The target is a winged helix-turn-helix transcriptional regulator from Hyphomonadaceae.

Target sequence: MNDENAALSFAALGHSSRVAILRLLVQAGDDGLSVTEMRDHLNMPATTFGHHLKAMAEAGLVTQARQGRSLISRADYGALQGLIGFLMEDCCRGVLTSRLEPELETS

Starting minibinder sequence: GPEERQAMAFGPFRHPVRMVAGARIKELKAKGKGAEKEIEDLEIFIEIVDTLHLFLELQAAKAARERAEKKYGKEFFN

Predicted complex (target, then binder):
Amino acid sequence: MNDENAALSFAALGHSSRVAILRLLVQAGDDGLSVTEMRDHLNMPATTFGHHLKAMAEAGLVTQARQGRSLISRADYGALQGLIGFLMEDCCRGVLTSRLEPELETS
Amino acid sequence: GPEERQAMAFGPFRHPVRMVAGARIKELKAKGKGAEKEIEDLEIFIEIVDTLHLFLELQAAKAARERAEKKYGKEFFN
């Protein structure tokens, strides 16, 4: 079940813009960032940014909390740990198998 | 600690993954057509792996700093 949730979160990161948002939040750490701060760093159109951030929050990659008038976003550390476990246990065995059995369909 | 151990384990895992993905990208580029989406997906995958490694490195650094502050915290403000 953690693998299924990790796979859904991983799929949600299939956009370079979303990976850029995630990396920025990883760098911000526990402090997180406001929408204004993230947009200032990313040079991303407001509508595109809002769409990606909302999708990432819905996928569990980002947590959001109000701090005064600002909505502060943070990377969800549990989600990131789940992705790491998914990659180290499940994803790369398929890649290695592909290299060891070069084209089962090449016959 | 455990944070440092996880970061250290991910580094050696990350390198072969990047090499395999990079080799596939090179193969697809050599074909010269019809592979732009697959190339993009592989490039995004590499960026994800790099971002997760950065996360682990930063968590390890934070944990080390917190241990130092706990050990020397009261003397730190004298």

All structures and outcomes here are computed rather than measured, so every statement about binding rests on a prediction of the interface.

## Mutant 1: E47M and L54E

Problem: What do E47M and L54E, both in the binder's second helix, do to the starting design?

Solution: The mutant scores level with the start, which remains the baseline. M47 packs against target S16 and V19, which the glutamate only grazed. E54 gives up leucine's contact with target V26, but forms a salt bridge with R23 and a hydrogen bond to Q27. The polar gains may just offset the lost packing.

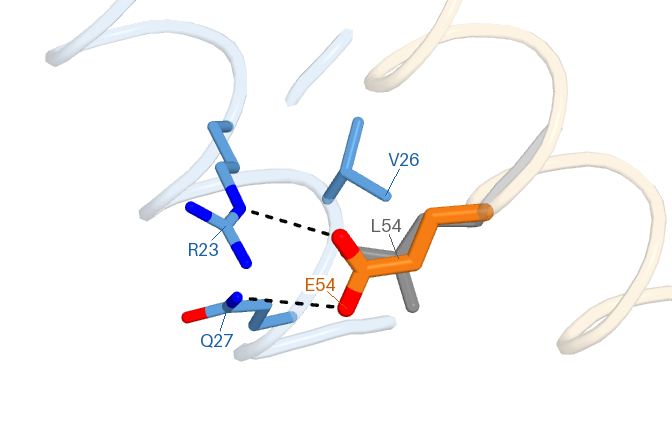
L54E beside target R23, V26 and Q27, with the old side chain gray, the new one orange and target residues blue. Here and below, any dashes link polar atoms that lie close in one sampled model; the description keeps to bonds found in a majority of the models.

## Mutant 2: E47Q and L54E

Problem: What if L54E is paired with E47Q instead?

Solution: Predicted affinity is essentially unchanged, and the baseline stays. Q47 skims target S16 and V19 as glutamate did, while E54 again engages target R23 and Q27. Removing the charge at binder position 47 seems to matter little in this pairing.

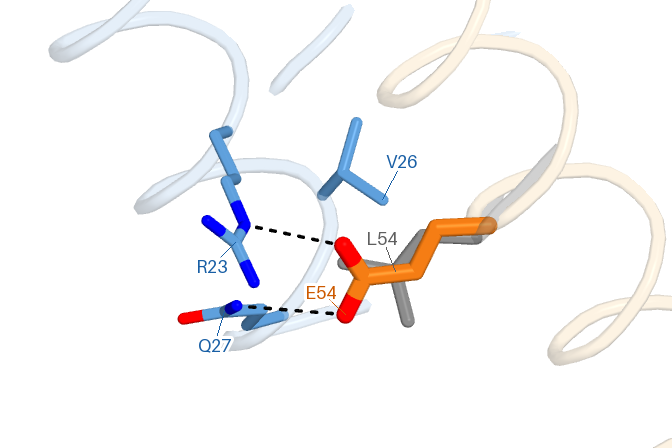
L54E with target R23, V26 and Q27.

## Mutant 3: T51V and K62V

Problem: How does the binder fare with two valines in helix 2, T51V and K62V?

Solution: It scores about the same, so neither edit is kept. Valine resembles threonine with a methyl in place of the hydroxyl, and it rests on the same target residues, L22 and R23. V62 loses the lysine's salt bridge with target D30. Either both edits are minor, or a gain and a loss cancel.

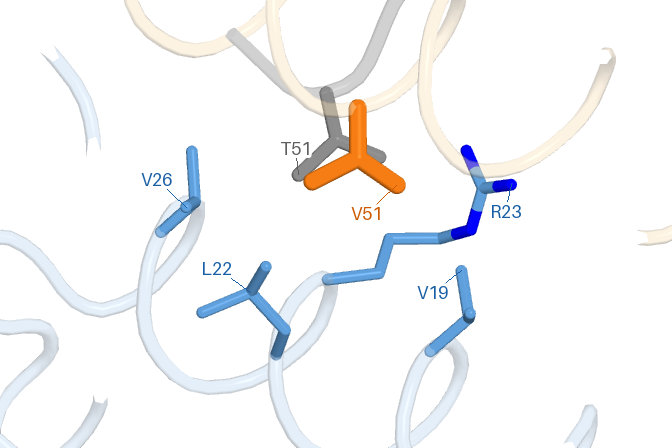
T51V among target V19, L22, R23 and V26.

## Mutant 4: G22K and T51V

Problem: What happens when T51V comes with G22K, in helix 1?

Solution: The pair is expected to enhance affinity and becomes the new baseline. The contacts do not show why: binder position 22 has no lasting target contact before or after, and V51 keeps threonine's partners, target L22 and R23. Lysine favors a helix more than glycine does, and valine may better suit a nonpolar neighbor, but neither edit is tested alone.

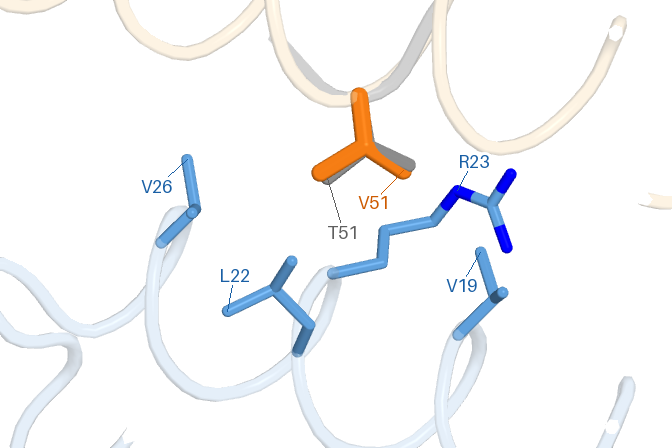
T51V and the surrounding target residues V19, L22, R23 and V26.

## Mutant 5: E47Q and Q59L

Problem: With K22 and V51 in place, what comes of E47Q and Q59L in helix 2?

Solution: No real change in affinity is predicted, and the edits are dropped. Q47 settles against target V19, and L59 lies on target Y77 as the glutamine did. Binder F13 loses its contact with target C91. A greasier neighbor for Y77 brings no evident benefit here.

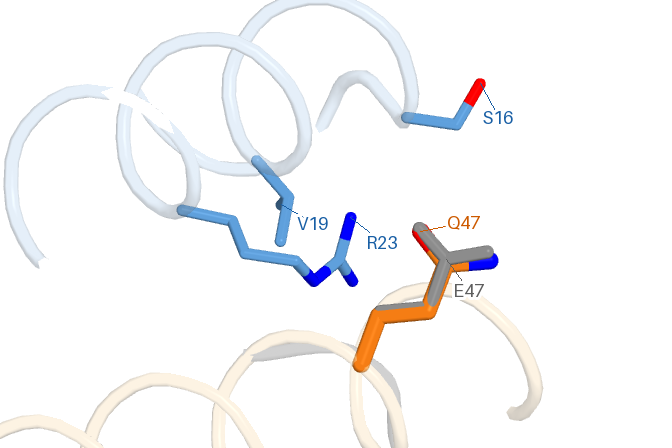
E47Q near target S16, V19 and R23.

## Mutant 6: F55V and L56V

Problem: What is the effect of shrinking two neighbors in helix 2 with F55V and L56V?

Solution: The mutant roughly ties with the baseline, which is retained. Binder F55 spans target V26, Y77, L80, Q81 and I84, and valine reaches all of these except Q81. V56 still meets target I84, though binder L52 loses target L80. Enough nonpolar contact apparently survives without the aromatic ring.

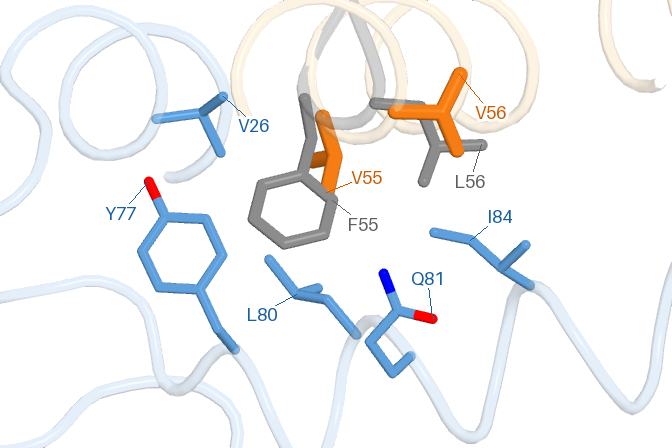
F55V and L56V against target V26, Y77, L80, Q81 and I84.

## Mutant 7: F13T and R24Q

Problem: How do F13T and R24Q, both in helix 1, affect the design?

Solution: They are expected to reduce affinity and are discarded. Binder F13 lies against target L87, M88 and C91, whereas the small, polar threonine finds no stable partner. The binder shifts, and its Q6 loses a hydrogen bond to target Q81. Position 24 makes no lasting contact either way, so the missing ring is the likelier cause.

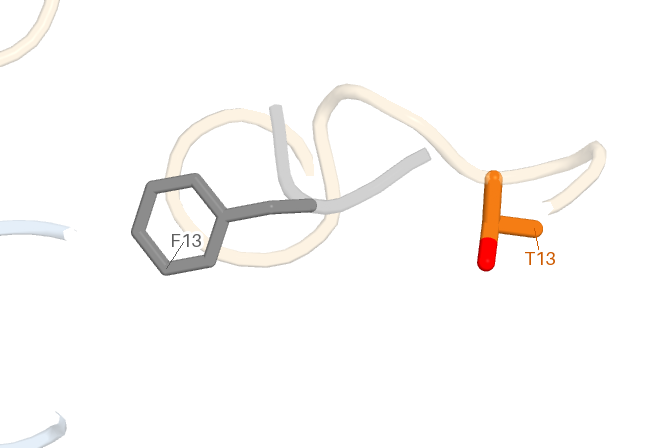
F13T with the old binder overlaid on the new pose, and no target residue near enough to draw.

## Mutant 8: A9G and F55L

Problem: What follows from A9G in helix 1 together with F55L in helix 2?

Solution: This mutant scores below the baseline and is set aside. G9 lacks alanine's light touch on target M88, and L55 keeps target V26, Y77 and L80 but loses Q81 and I84. Binder Q6, F13 and I44 also lose contact with target Q81, C91 and S16, respectively. Since valine was tolerated at 55, size alone is a poor explanation, and glycine may be loosening helix 1.

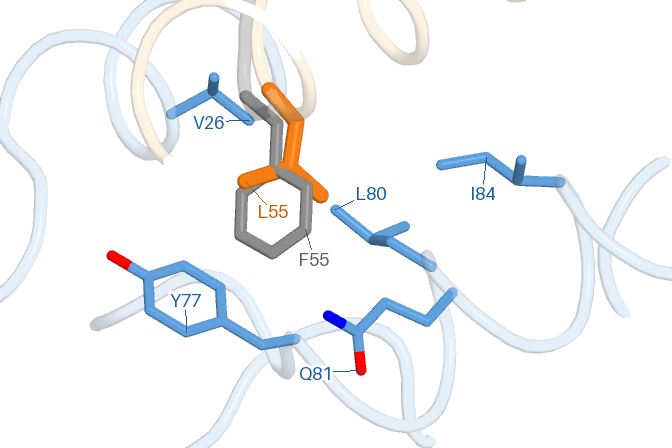
F55L facing target V26, Y77, L80, Q81 and I84.

## Mutant 9: L52F and F55M

Problem: What if helix 2 carries L52F and F55M?

Solution: A large drop in affinity is predicted, so the baseline stands. F52 keeps target L83 and I84, leaves L80 and reaches target F10 and L87, while M55 loses target I84. The binder's own F10 comes off target I84 and M88, and the Q6 hydrogen bond goes. The bulkier residue at 52 may crowd helix 1 away from the target.

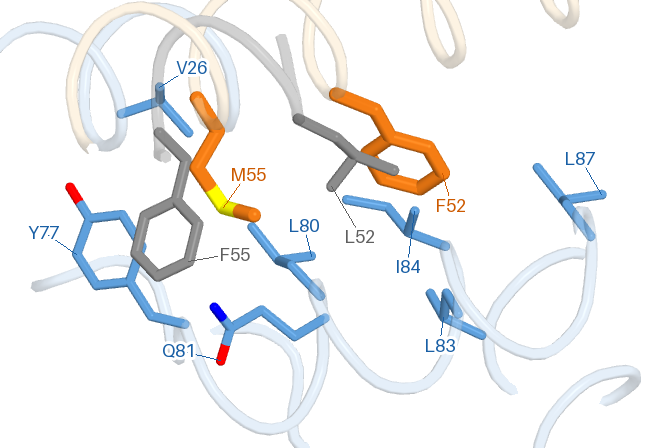
L52F and F55M with target V26, Y77, L80, Q81, L83, I84 and L87.

## Mutant 10: F13Y and L56Y

Problem: How does the binder respond to a tyrosine in each of helices 1 and 2, F13Y and L56Y?

Solution: It scores below the baseline, and both edits are left behind. Y13 keeps target M88 but trades L87 and C91 for I84, which Y56 only brushes. Binder F10 loses target I84 and M88, and binder Q6 loses target Q81. This nonpolar patch may accommodate the extra bulk and hydroxyl groups poorly.

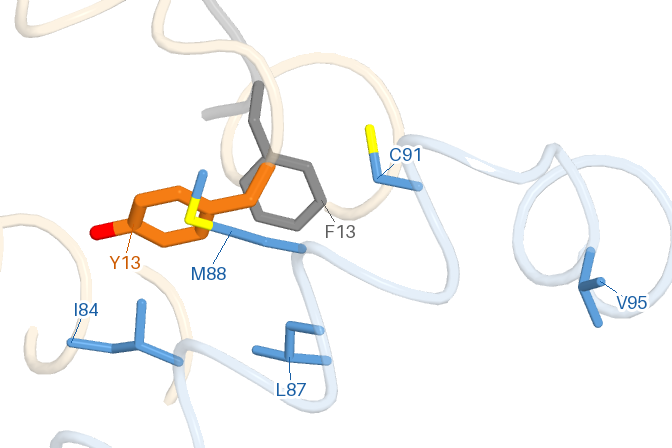
F13Y near target I84, L87, M88, C91 and V95.

## Mutant 11: F10Q and F55M

Problem: What does F10Q in helix 1 do alongside F55M?

Solution: The combination is expected to reduce affinity and is not kept. Polar Q10 fails to replace the ring's packing on target I84 and M88, and M55 again misses I84. The Q6 hydrogen bond disappears, binder F13 loses target C91, and binder L52 loses target L83. Uncovering I84 from both helices plausibly explains the decline.

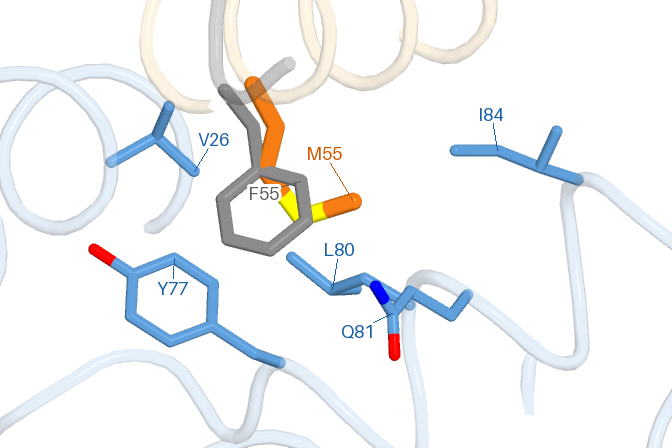
F55M beside target V26, Y77, L80, Q81 and I84.

## Mutant 12: E47L and L58I

Problem: Where do E47L and L58I, both in helix 2, leave the design?

Solution: It scores on a par with the baseline, which carries on unchanged. L47 only skims target V19 and R23, and I58 covers target V26 as leucine did. This contact seems to accept either branched shape.

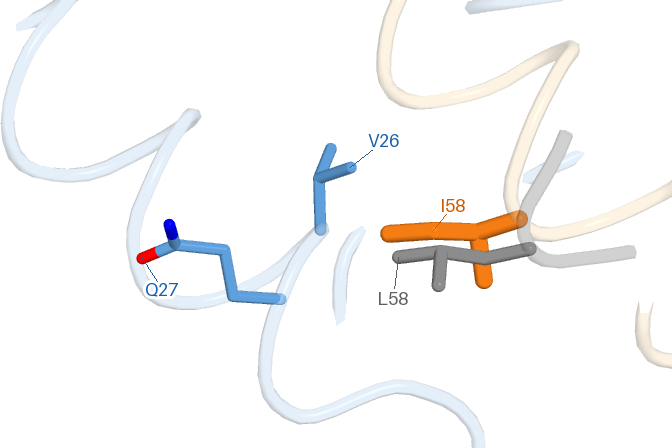
L58I next to target V26 and Q27.

## Mutant 13: I48Y and L58F

Problem: What results from placing aromatic rings in helix 2 through I48Y and L58F?

Solution: The mutant scores far below the baseline and is dropped. Binder I48 fits against target F10, L13 and V19. Y48 leaves target F10, reaches R18 and L22, and hydrogen-bonds to the target backbone at L13, H15 and V19. F58 adds target Q27 to V26, while binder F13 and L52 lose target C91 and L83. Tyrosine may be too large and polar for this site, despite its new bonds, though F58 could share the blame.

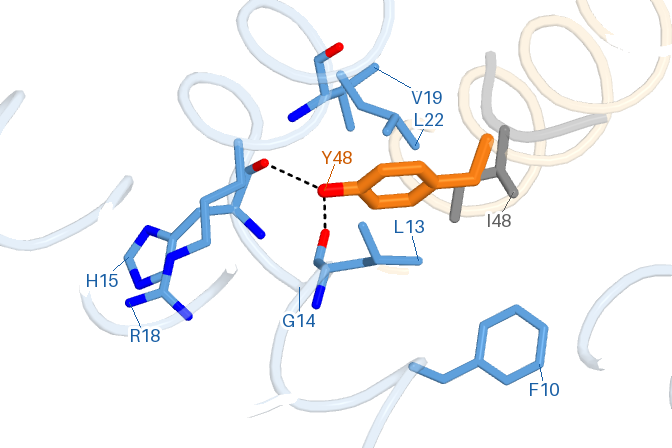
I48Y among target F10, L13, G14, H15, R18, V19 and L22.

## Mutant 14: E47I and L54K

Problem: How do E47I and L54K in helix 2 compare with the baseline?

Solution: Predicted affinity falls, so neither is adopted. I47 packs against target V19, but K54 gives up target V26 and gains nothing lasting. Glutamate at 54 could find polar partners, whereas lysine may be repelled by the nearby positive charge of target R23.

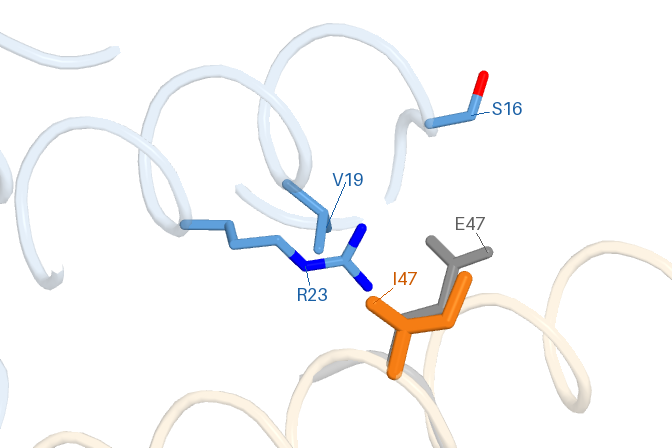
E47I with target S16, V19 and R23.

## Mutant 15: L54E and Q59E

Problem: What happens with two glutamates in helix 2, L54E and Q59E?

Solution: The mutant scores much like the baseline and does not replace it. E54 exchanges packing on target V26 for a hydrogen bond to Q27, this time without the R23 salt bridge. E59 still leans on target Y77. Both positions appear able to carry a negative charge.

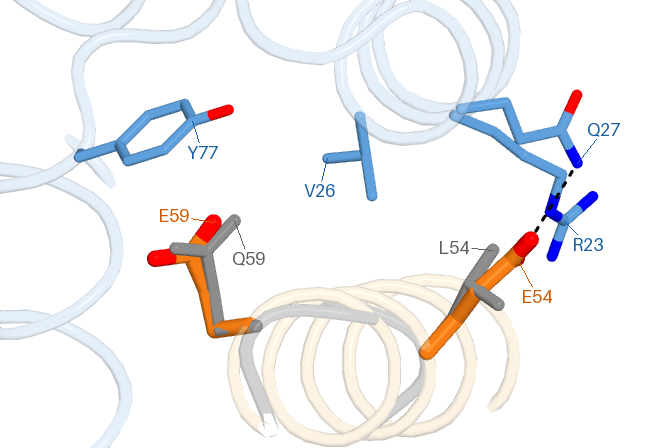
L54E and Q59E near target R23, V26, Q27 and Y77.

## Mutant 16: V51E and Q59V

Problem: What is the outcome of V51E and Q59V, also in helix 2?

Solution: They are expected to reduce affinity sharply, and the baseline holds. The binder cannot be placed reliably, so no new contacts can be read. V51 lay against target L22 and R23, and burying a charge there may be costly even beside an arginine. Position 59 has tolerated leucine and glutamate, which points toward V51E without proving it.

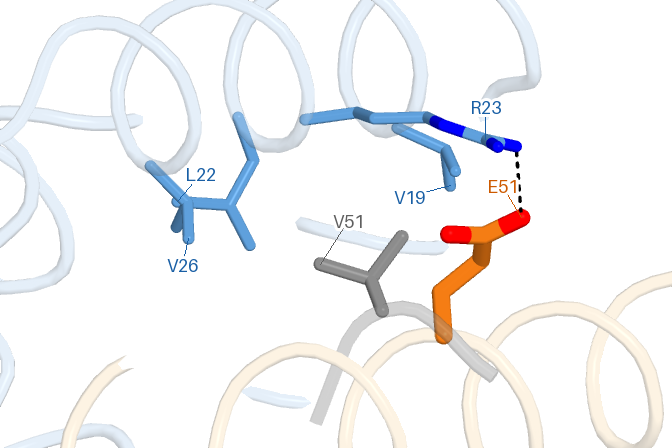
V51E with target V19, L22, R23 and V26.

## Mutant 17: L54A and K62E

Problem: How does helix 2 take L54A with K62E?

Solution: The mutant scores below the baseline and is discarded. A54 hardly reaches target V26, and E62 replaces the salt bridge to target D30 with a like charge close by. Binder F13 also loses target C91. Removing that bridge was tolerated in mutant 3, so repulsion, thinner packing or both may be responsible.

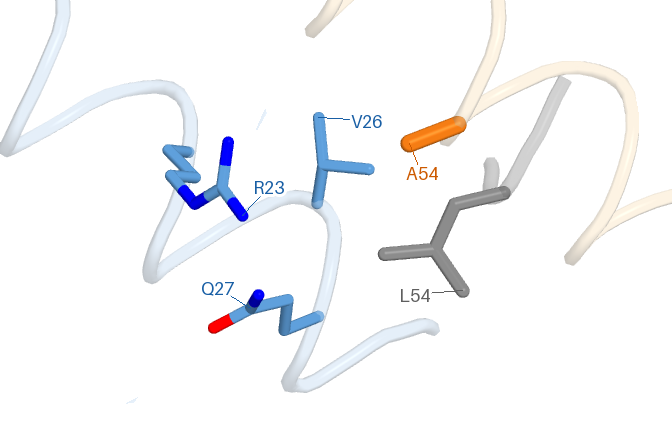
L54A beside target R23, V26 and Q27.

## Mutant 18: Q6Y and F55V

Problem: What if F55V is joined by Q6Y in helix 1?

Solution: A steep loss of affinity is predicted, and the edits are not carried forward. Y6 lacks the hydrogen bond to target Q81 and merely grazes M88. V55 loses target L80 and Q81, and binder F45 loses target F10. A new hydrogen bond from binder Q59 to target Q81 does not make up for this. F55V was tolerated alongside L56V, so suspicion falls on Q6Y or on this particular pairing.

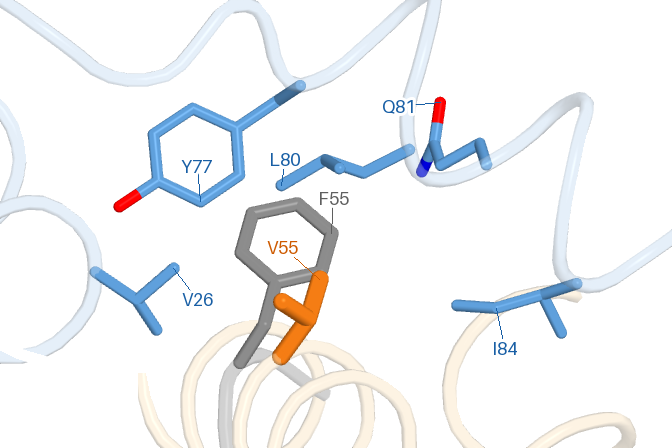
F55V against target V26, Y77, L80, Q81 and I84.

## Mutant 19: P16R and E47M

Problem: What do P16R in helix 1 and E47M in helix 2 do together?

Solution: They are expected to enhance affinity, and the mutant becomes the baseline. M47 packs against target S16 and V19, where glutamate made only glancing contact. R16 lightly touches target T97, while proline had no steady partner, and binder L54 gains packing on target R23. Replacing proline may also relax helix 1. E47M brought no net gain in mutant 1, so the credit stays with the pair.

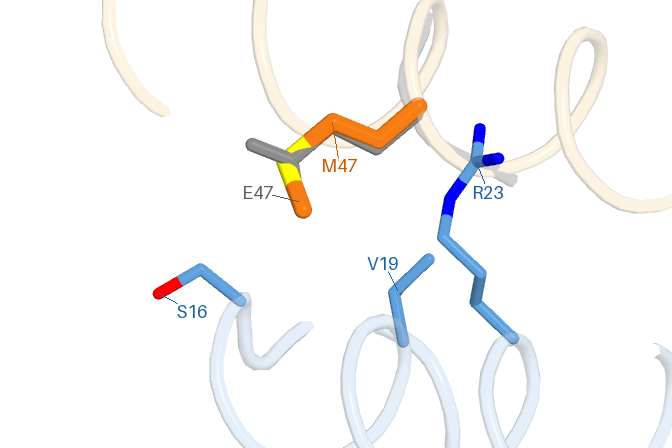
E47M near target S16, V19 and R23.

## What the target wants

The best design overall carries P16R, G22K, E47M and T51V. It scores far above the start, and its interface is predicted with confidence.

Final sequence: GPEERQAMAFGPFRHRVRMVAKARIKELKAKGKGAEKEIEDLEIFIMIVDVLHLFLELQAAKAARERAEKKYGKEFFN

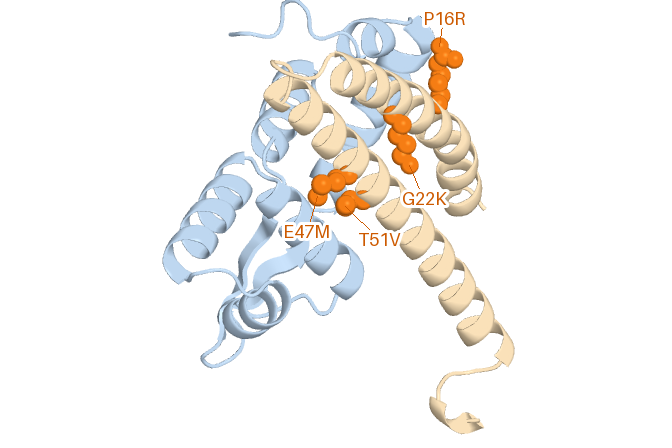
The whole final complex, with the target pale blue, the binder pale orange and side chains that differ from the start as orange spheres.

The predictions favor a largely nonpolar face built from two helices. In binder helix 1, they favor phenylalanines at 10 and 13 over target I84, L87 and M88, and Q6 bonded to target Q81. Every mutant seen to lose that bond scores lower, although it may simply signal a well-seated helix.

In helix 2, binder I44 and F45 stay in place, and the predictions favor aliphatic side chains at 48, 51 and 52, against target F10, L13, V19, L22, L80 and I84. Binder F55 bridges target V26 and the helix bearing Y77, though valine can serve in one pairing. Methionine fits at 47, position 54 takes leucine or glutamate, 59 is permissive, and K62 complements target D30. Away from the main contacts, both improved mutants replace a glycine or proline in helix 1.

The predictions disfavor mutants with larger aromatics at 6, 48, 52 or 56, polar replacements at 10 or 13, glycine at 9, glutamate at 51 or 62, and lysine or alanine at 54. Because all edits come in pairs, each of these single-position preferences remains an inference.